Designing a minibinder for a Megamimivirinae ankyrin repeat protein

How does a binder cover a surface where oily side chains sit beside polar and charged ones? It has to bury the hydrocarbon while leaving each polar group either a partner or access to water. That is the problem posed by this largely helical site on an ankyrin repeat protein from Megamimivirinae.

The target sequence, possibly one domain of the protein: MYYAVINENNQQSYMGNELSNHFIYFADLENICQLLCCGNKIVEVVKYNTDNITKICDGVYKSDNVEFGKEYNMNNIIDFQDLMNLGFIPHYNIINWCYDYNYIDLLMHIIKNKNIITKN

The starting minibinder, 92 residues long: HNPFDPMTGAQLEAALKELLENMEILAEVMETAKKRQKNRFRRYKEAVAAGDTKKAEKVKGEIAQAENYDAQLEGHWGDMEIELQQILDAMA

Co-folded model of the target and the binder:
């Protein structure tokens, strides 16, 4: 199952700039934290163009004709726990991401349970 | 009533170490928050000086939002300070 990180407009941006009108970056749950810079929501990818897929790095891809499924709102600890049960691997960059998007409850949960974070 | 009173000395030392590690991480986040707010004030001053009223109003909103969320971080820090004192009291 692949996932994407998108903004409120269901688009991907980096530092305030829209990345592409046609391509969506997506990843498996092991690698989705590499895409946290792209937005504030984690969503399922239920369809993509298998004939126009590009591998960016291990577990990270882009394609067109991408369709989204279930949204995980990281404002909600239950949604975070659901992702953890599915194999989400939080990396240390999630801390600043939570602060950037005002996910204070999740931020404090992660700090108090810091053994769940993958570090270098 | 101190929830740490039933703990052994070894349990208290482990709890103290974990709390101090958590406080260090939160302090780093709060320091980042201070730097970002300082940058927002700089951007606001620059927008006002340039006559860019749309940008000035946008940044002013960002400052107010950050004040609200940074106050929540300060509240969590205060809770950790209370917990720290409770551990130290139980160790005495």
């Amino acid at each position: 199952m692949y996932y994407a990180v998108i903004n409120e407009n269901n688009q991907q941006s980096y530092m305030g700039n829209e990345l592409s009108n046609h391509f969506i970056y997506f990843a498996d749950l092991e690698n989705i934290c590499q895409l946290l810079c792209c937005g504030n929501k984690i969503v399922e990818v239920v369809k993509y163009n298998t004939d126009n897929i590009t591998k960016i790095c291990d577990g990270v891809y882009k394609s067109d004709n991408v369709e989204f499924g279930k949204e995980y709102n990281m404002n909600n600890i239950i949604d975070f726990q659901d992702l953890m049960n599915l194999g989400f691997i939080p990396h240390y960059n999630i801390i600043n991401w939570c602060y950037d998007y005002n996910y204070i409850d999740l931020l404090m949960h992660i700090i108090k349970n810091k053994n769940i974070i993958t570090k270098n | 009533h101190n929830p740490f009173d039933p703990m052994t000395g070894a349990q208290l030392e482990a709890a103290l170490k974990e709390l101090l590690e958590n406080m260090e991480i939160l302090a780093e986040v709060m320091e980042t928050a201070k730097k970002r707010q300082k940058n927002r004030f700089r951007r606001y001053k620059e927008a006002v000086a340039a006559g860019d009223t749309k940008k000035a109003e946008k940044v002013k909103g960002e400052i107010a939002q950050a004040e609200n969320y940074d106050a929540q971080l300060e509240g969590h820090w205060g809770d950790m300070e209370i917990e720290l004192q409770q551990i130290l009291d139980a160790m005495a």

All structures and outcomes here are computed, not measured, so real binding may differ. The binder meets the target with two helices, and each step alters the incumbent, the best design so far. Residues mentioned with numbers above 90 belong to the target, and the rest to the binder.

Step 1. What does E18F+A33D do to the first helix? Result: predicted affinity falls sharply, and the starting design stays. Glu18 only grazes the target's Lys112 and Lys114, while Ala33 rests against Tyr99. The variant has no reliable modelled placement. A carboxylate forced against the tyrosine ring is a plausible cause, but the two changes cannot be separated.

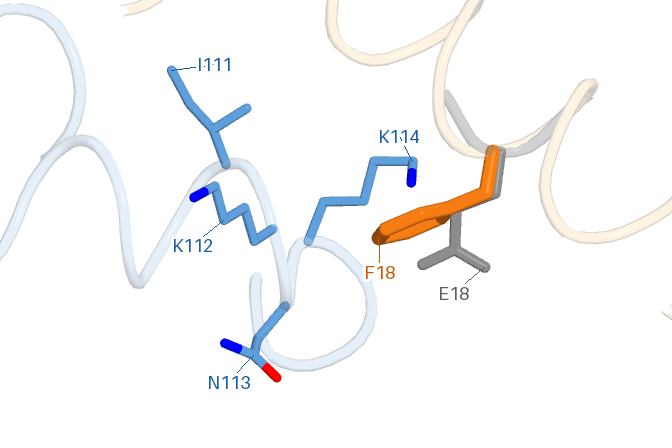
E18F, laid onto the earlier pose near Ile111, Lys112 and Lys114, with the old side chain gray, the new one orange and target residues blue. In every panel, a dashed line is a polar contact in that particular model; the description keeps to bonds found in a majority of the models.

Step 2. How does an aromatic ring fare on the second helix, with Q65F? Result: the variant ranks lower and is dropped. Gln65 hardly reaches the target's loop residue Asn102, whereas phenylalanine lies against it, and Tyr69 and Gln72 gain packing too. However, Asp70 loses its hydrogen bond to the target's Tyr99, which may outweigh those gains.

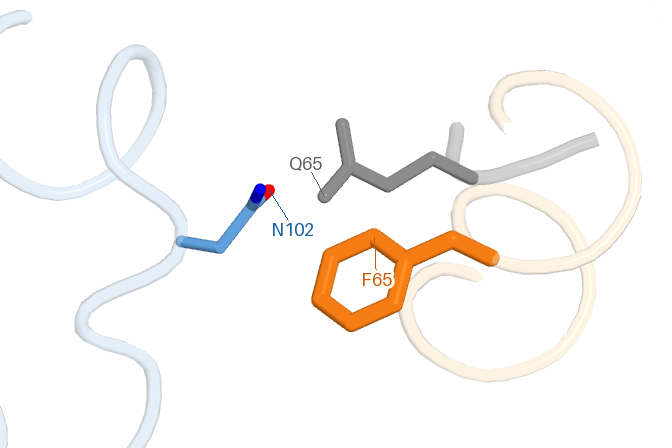
Q65F beside the target's Asn102.

Step 3. Suppose the first helix gains one charge and loses another, with L26E+R36L. What follows? Result: the calculation strongly disfavors the pair. In the incumbent, Leu26 covers the target's Met108 and Ile111, and Arg36 lies on Tyr99 while forming a salt bridge with Asp100. No dependable complex emerges for the variant. Charge on an oily patch, removal of the salt bridge, or both could be responsible.

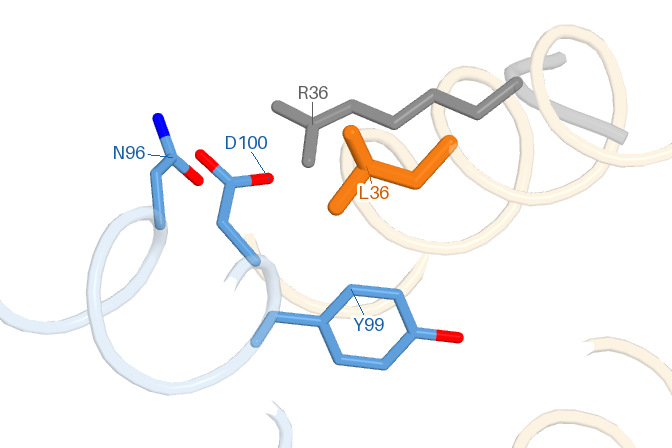
R36L with the target's Asn96, Tyr99 and Asp100.

Step 4. What about a larger hydrophobic side chain in the second helix, L73F? Result: computed binding goes down steeply. Leu73 nestles against the target's Tyr99 and Ile104, and with phenylalanine the binder's position becomes uncertain. The space may be too tight for a rigid ring.

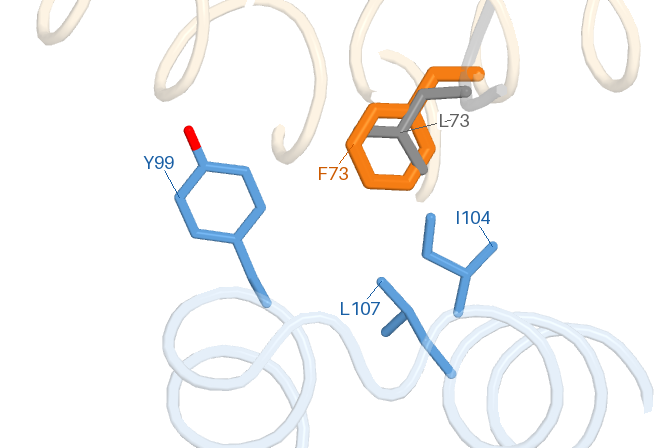
L73F among the target's Tyr99, Ile104 and Leu107.

Step 5. And a smaller side chain one turn earlier, Y69T? Result: predicted affinity rises, and this becomes the incumbent. Tyr69 leans on the target's Asn102 and Ile104. Threonine keeps the Ile104 contact, adds Tyr99 and hydrogen-bonds to Asn102, although Arg36 slips off Tyr99. A methyl and a hydroxyl on one short side chain seem to suit this border between oily and polar surface.

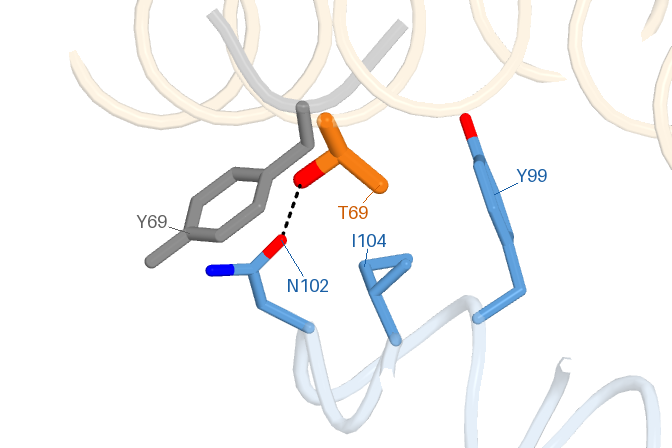
Y69T with the target's Tyr99, Asn102 and Ile104.

Step 6. With Thr69 in place, how does L73F fare? Result: it again ranks far lower, so leucine stays. This time the ring is modelled against the target's Tyr99, Ile104 and, newly, Leu107, while Arg36 regains Tyr99. These contacts do not explain the fall, though crowding remains a possibility.

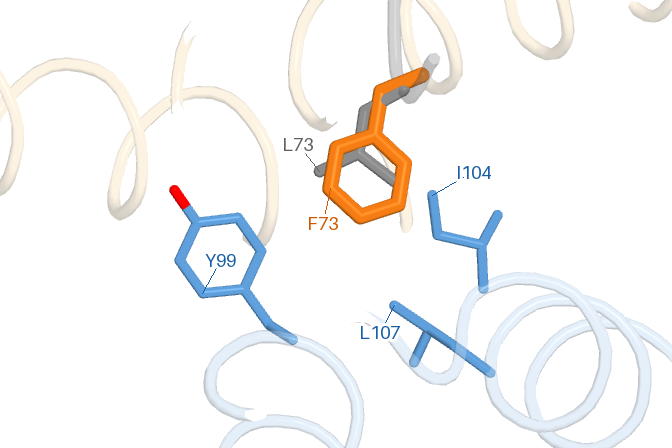
L73F near the target's Tyr99, Ile104 and Leu107.

Step 7. What does Q65F do in this same background? Result: it is now predicted to be beneficial and is carried forward. Gln65 has no lasting partner here, but Phe65 settles against the target's Tyr101 and Asn102, and Gln72 gains a hydrogen bond to Asn102. Unlike in step 2, Asp70 keeps its bond to Tyr99. Perhaps the smaller residue at 69, one turn away, gives the ring room.

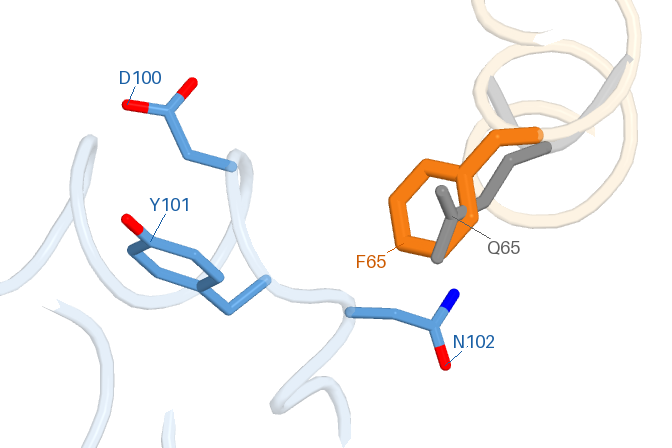
Q65F with the target's Asp100, Tyr101 and Asn102.

Step 8. Back on the first helix, what comes of E18L+A33R? Result: a large drop in predicted affinity. Glu18 is still at the fringe and Ala33 still against the target's Tyr99, but the variant cannot be placed with confidence. As in step 1, a larger, charged residue at 33 is the likelier culprit, though position 18 changes too.

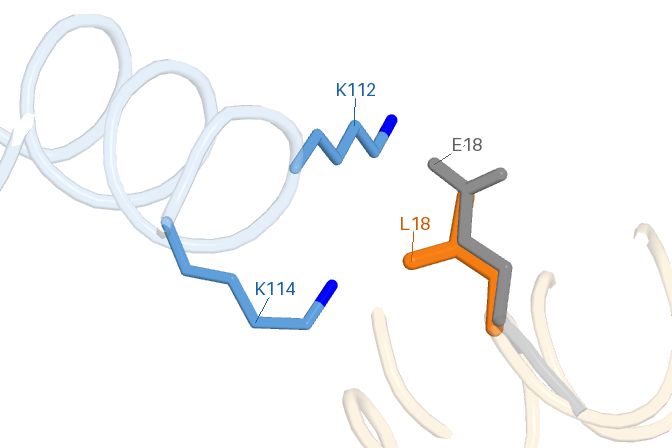
E18L, laid onto the earlier pose, beside the target's Lys112 and Lys114.

Step 9. What if a flexible chain replaces the ring, with F65M? Result: computed binding goes down, and Phe65 is retained. Methionine holds no steady contact where phenylalanine meets the target's Tyr101 and Asn102, and Gln72 loses its hydrogen bond to Asn102. A flat aromatic face apparently offers something that hydrophobicity alone does not.

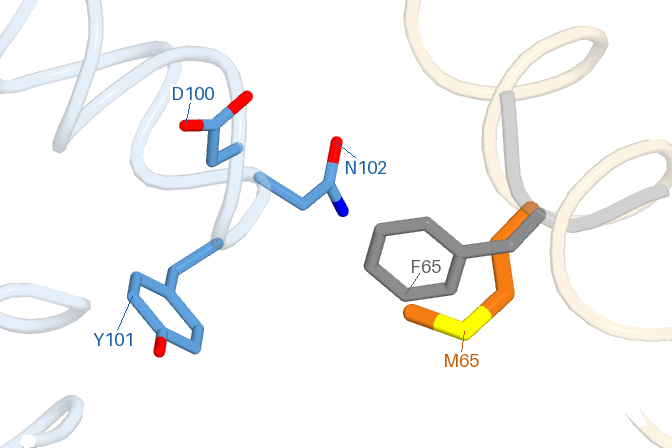
F65M near the target's Asp100, Tyr101 and Asn102.

Step 10. How does one change on each helix, R36K+M80F, play out? Result: the pair ranks higher, and both enter the incumbent. Lys36 preserves arginine's salt bridge to the target's Asp100. Met80 only brushes Met108 and Lys112, whereas Phe80 presses against both. The added packing is the more visible explanation, but neither change is tested alone.

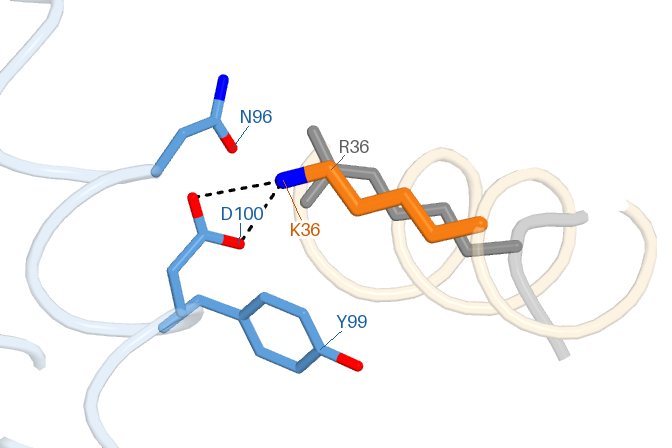
R36K with the target's Asn96, Tyr99 and Asp100.

Step 11. What happens when two second-helix side chains shrink, in N68G+L73S? Result: the pair is predicted to be neutral and is not adopted. Position 68 skims the target's Asn102 either way. Ser73 keeps Tyr99 but gives up Ile104, while Val29 picks up Ile95 and Asn96, and Met30 reaches Tyr99. These first-helix contacts may compensate for the loss.

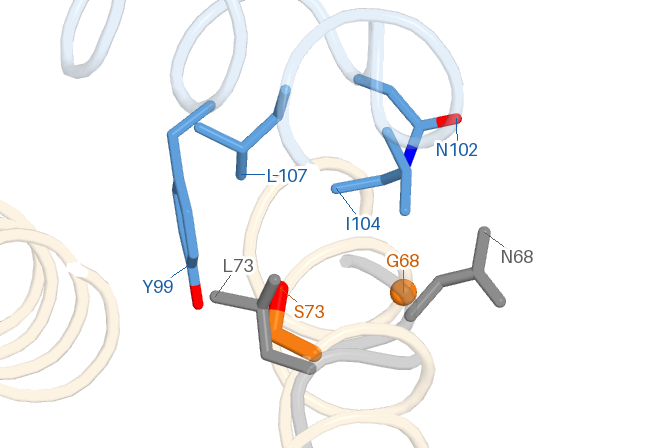
N68G+L73S with the target's Tyr99, Asn102, Ile104 and Leu107.

Step 12. Where does E28Y+H76R land? Result: about level with the incumbent, which stays. On the first helix, Tyr28 loses glutamate's faint touch on the target's Tyr92. On the second, Arg76 keeps histidine's contact with Met108 and adds Ile104 and a salt bridge to Asp105. Salt bridges open to water often yield little, or the two changes may offset each other.

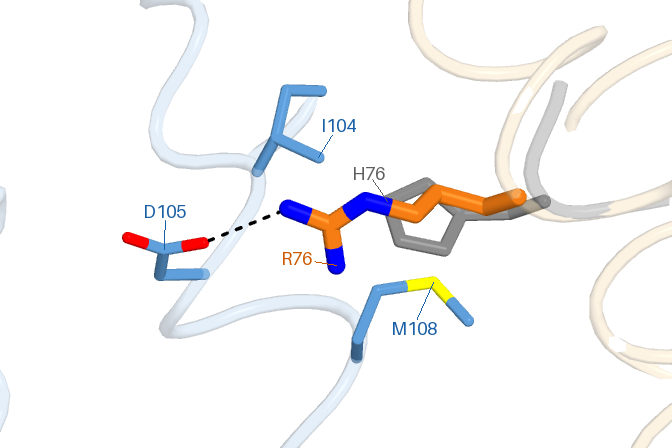
H76R with the target's Ile104, Asp105 and Met108.

Step 13. What does A33L do on its own? Result: it is predicted to be strongly deleterious. Leucine, like alanine, touches the target's Tyr99, and Lys36 now does too, but Asp70 loses its hydrogen bond to that tyrosine. No charge is added, so bulk alone seems enough to disturb this spot, a reading that also fits steps 1 and 8.

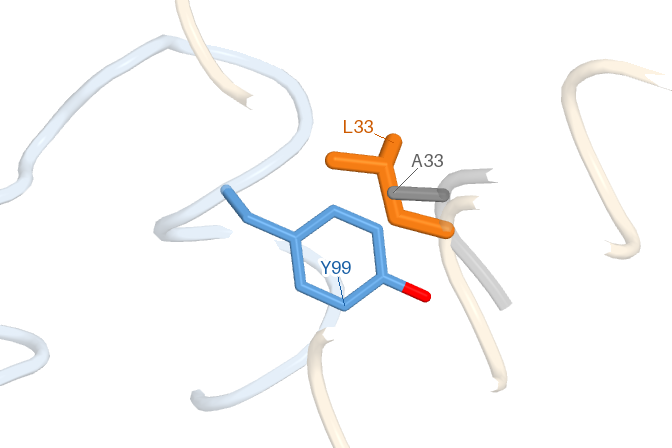
A33L beside the target's Tyr99.

Step 14. What if a polar residue on each helix turns hydrophobic, in N22I+D70L? Result: the variant ranks far below the incumbent. Ile22 keeps the target's Ile111 and adds Lys112, but forfeits asparagine's hydrogen bond to Lys114. Leu70 scarcely reaches Tyr99, which aspartate both touches and hydrogen-bonds, and Leu26 leaves Met108. A new bond from the Ala66 backbone to Tyr99 and a contact between Leu73 and Leu107 apparently cannot repay these losses. Either change could dominate.

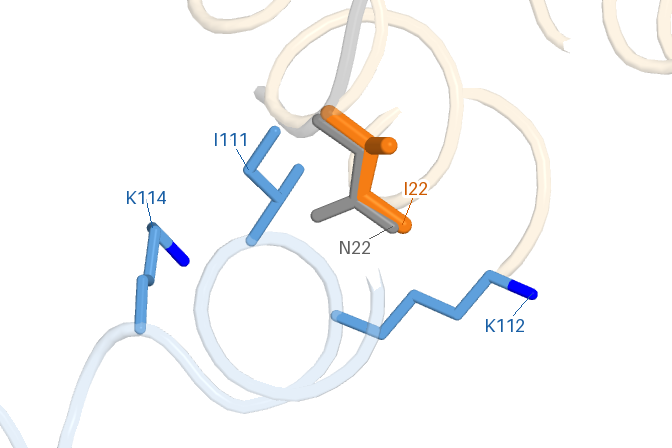
N22I with the target's Ile111, Lys112 and Lys114.

Step 15. Does a positive charge on the second helix, Q72K, shift the ranking? Result: predicted affinity is essentially unchanged, and glutamine stays. In the current incumbent, Gln72 simply rests on the target's Ile104. Lysine does likewise and hydrogen-bonds to Asn102, while new bonds also link Asn68 to Asn102 and Lys36 to Asn96. Such bonds may merely replace ones made with water.

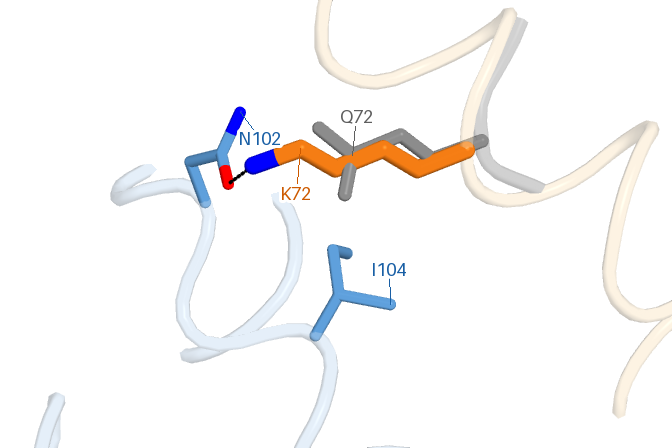
Q72K with the target's Asn102 and Ile104.

Step 16. How does the first helix respond to I25L+E28R? Result: computed binding holds about steady, and the pair is set aside. Leu25 retains isoleucine's contacts with the target's Ile111 and Lys114 and adds Ile95, while Arg28 loses the marginal touch on Tyr92. Position 25 seems to accept either branched side chain, and 28 appears peripheral.

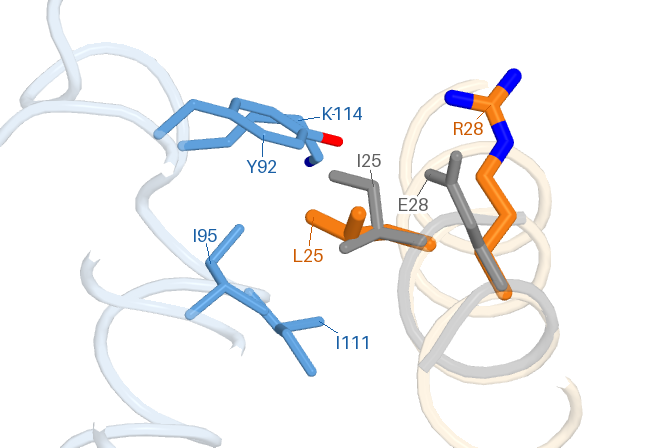
I25L+E28R with the target's Tyr92, Ile95, Ile111 and Lys114.

The best design overall is the incumbent from step 10. It carries R36K+Q65F+Y69T+M80F, ranks far above the start and has a confidently predicted interface.

Its sequence: HNPFDPMTGAQLEAALKELLENMEILAEVMETAKKKQKNRFRRYKEAVAAGDTKKAEKVKGEIAFAENTDAQLEGHWGDFEIELQQILDAMA

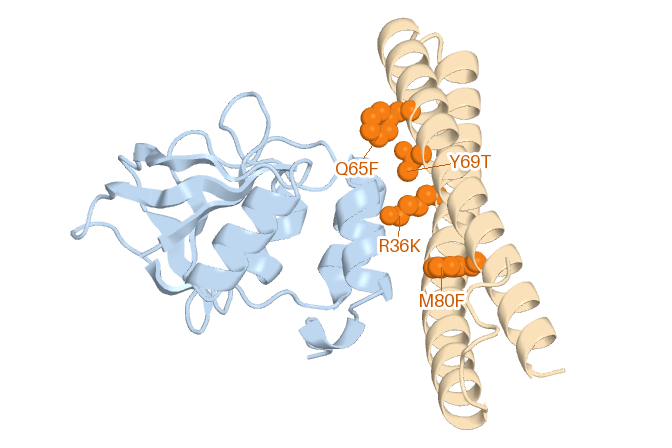
The whole final complex, with the target pale blue, the binder pale orange and the side chains that differ from the start as orange spheres.

So what does this target want? The predictions favor a close fit around its Tyr99, with Val29 alongside, a small Ala33, and Asp70 as a hydrogen-bond partner. They favor aliphatic side chains at 25 and 26 over the Met108 and Ile111 patch, flanked by Asn22 bonding to Lys114, with a positive residue at 36 facing Asp100, although these positions are varied only in pairs. Near Asn102, they favor a compact, hydrogen-bonding Thr69 and, once it is present, an aromatic Phe65 against Tyr101. Phe80 over Met108 and Lys112 is favored in company with Lys36.

The calculation disfavors bulk at 33, a ring at 73, and the pairs that put charge at 26 or strip the polar groups from 22 and 70. Extra contacts around the rim do not by themselves raise predicted affinity.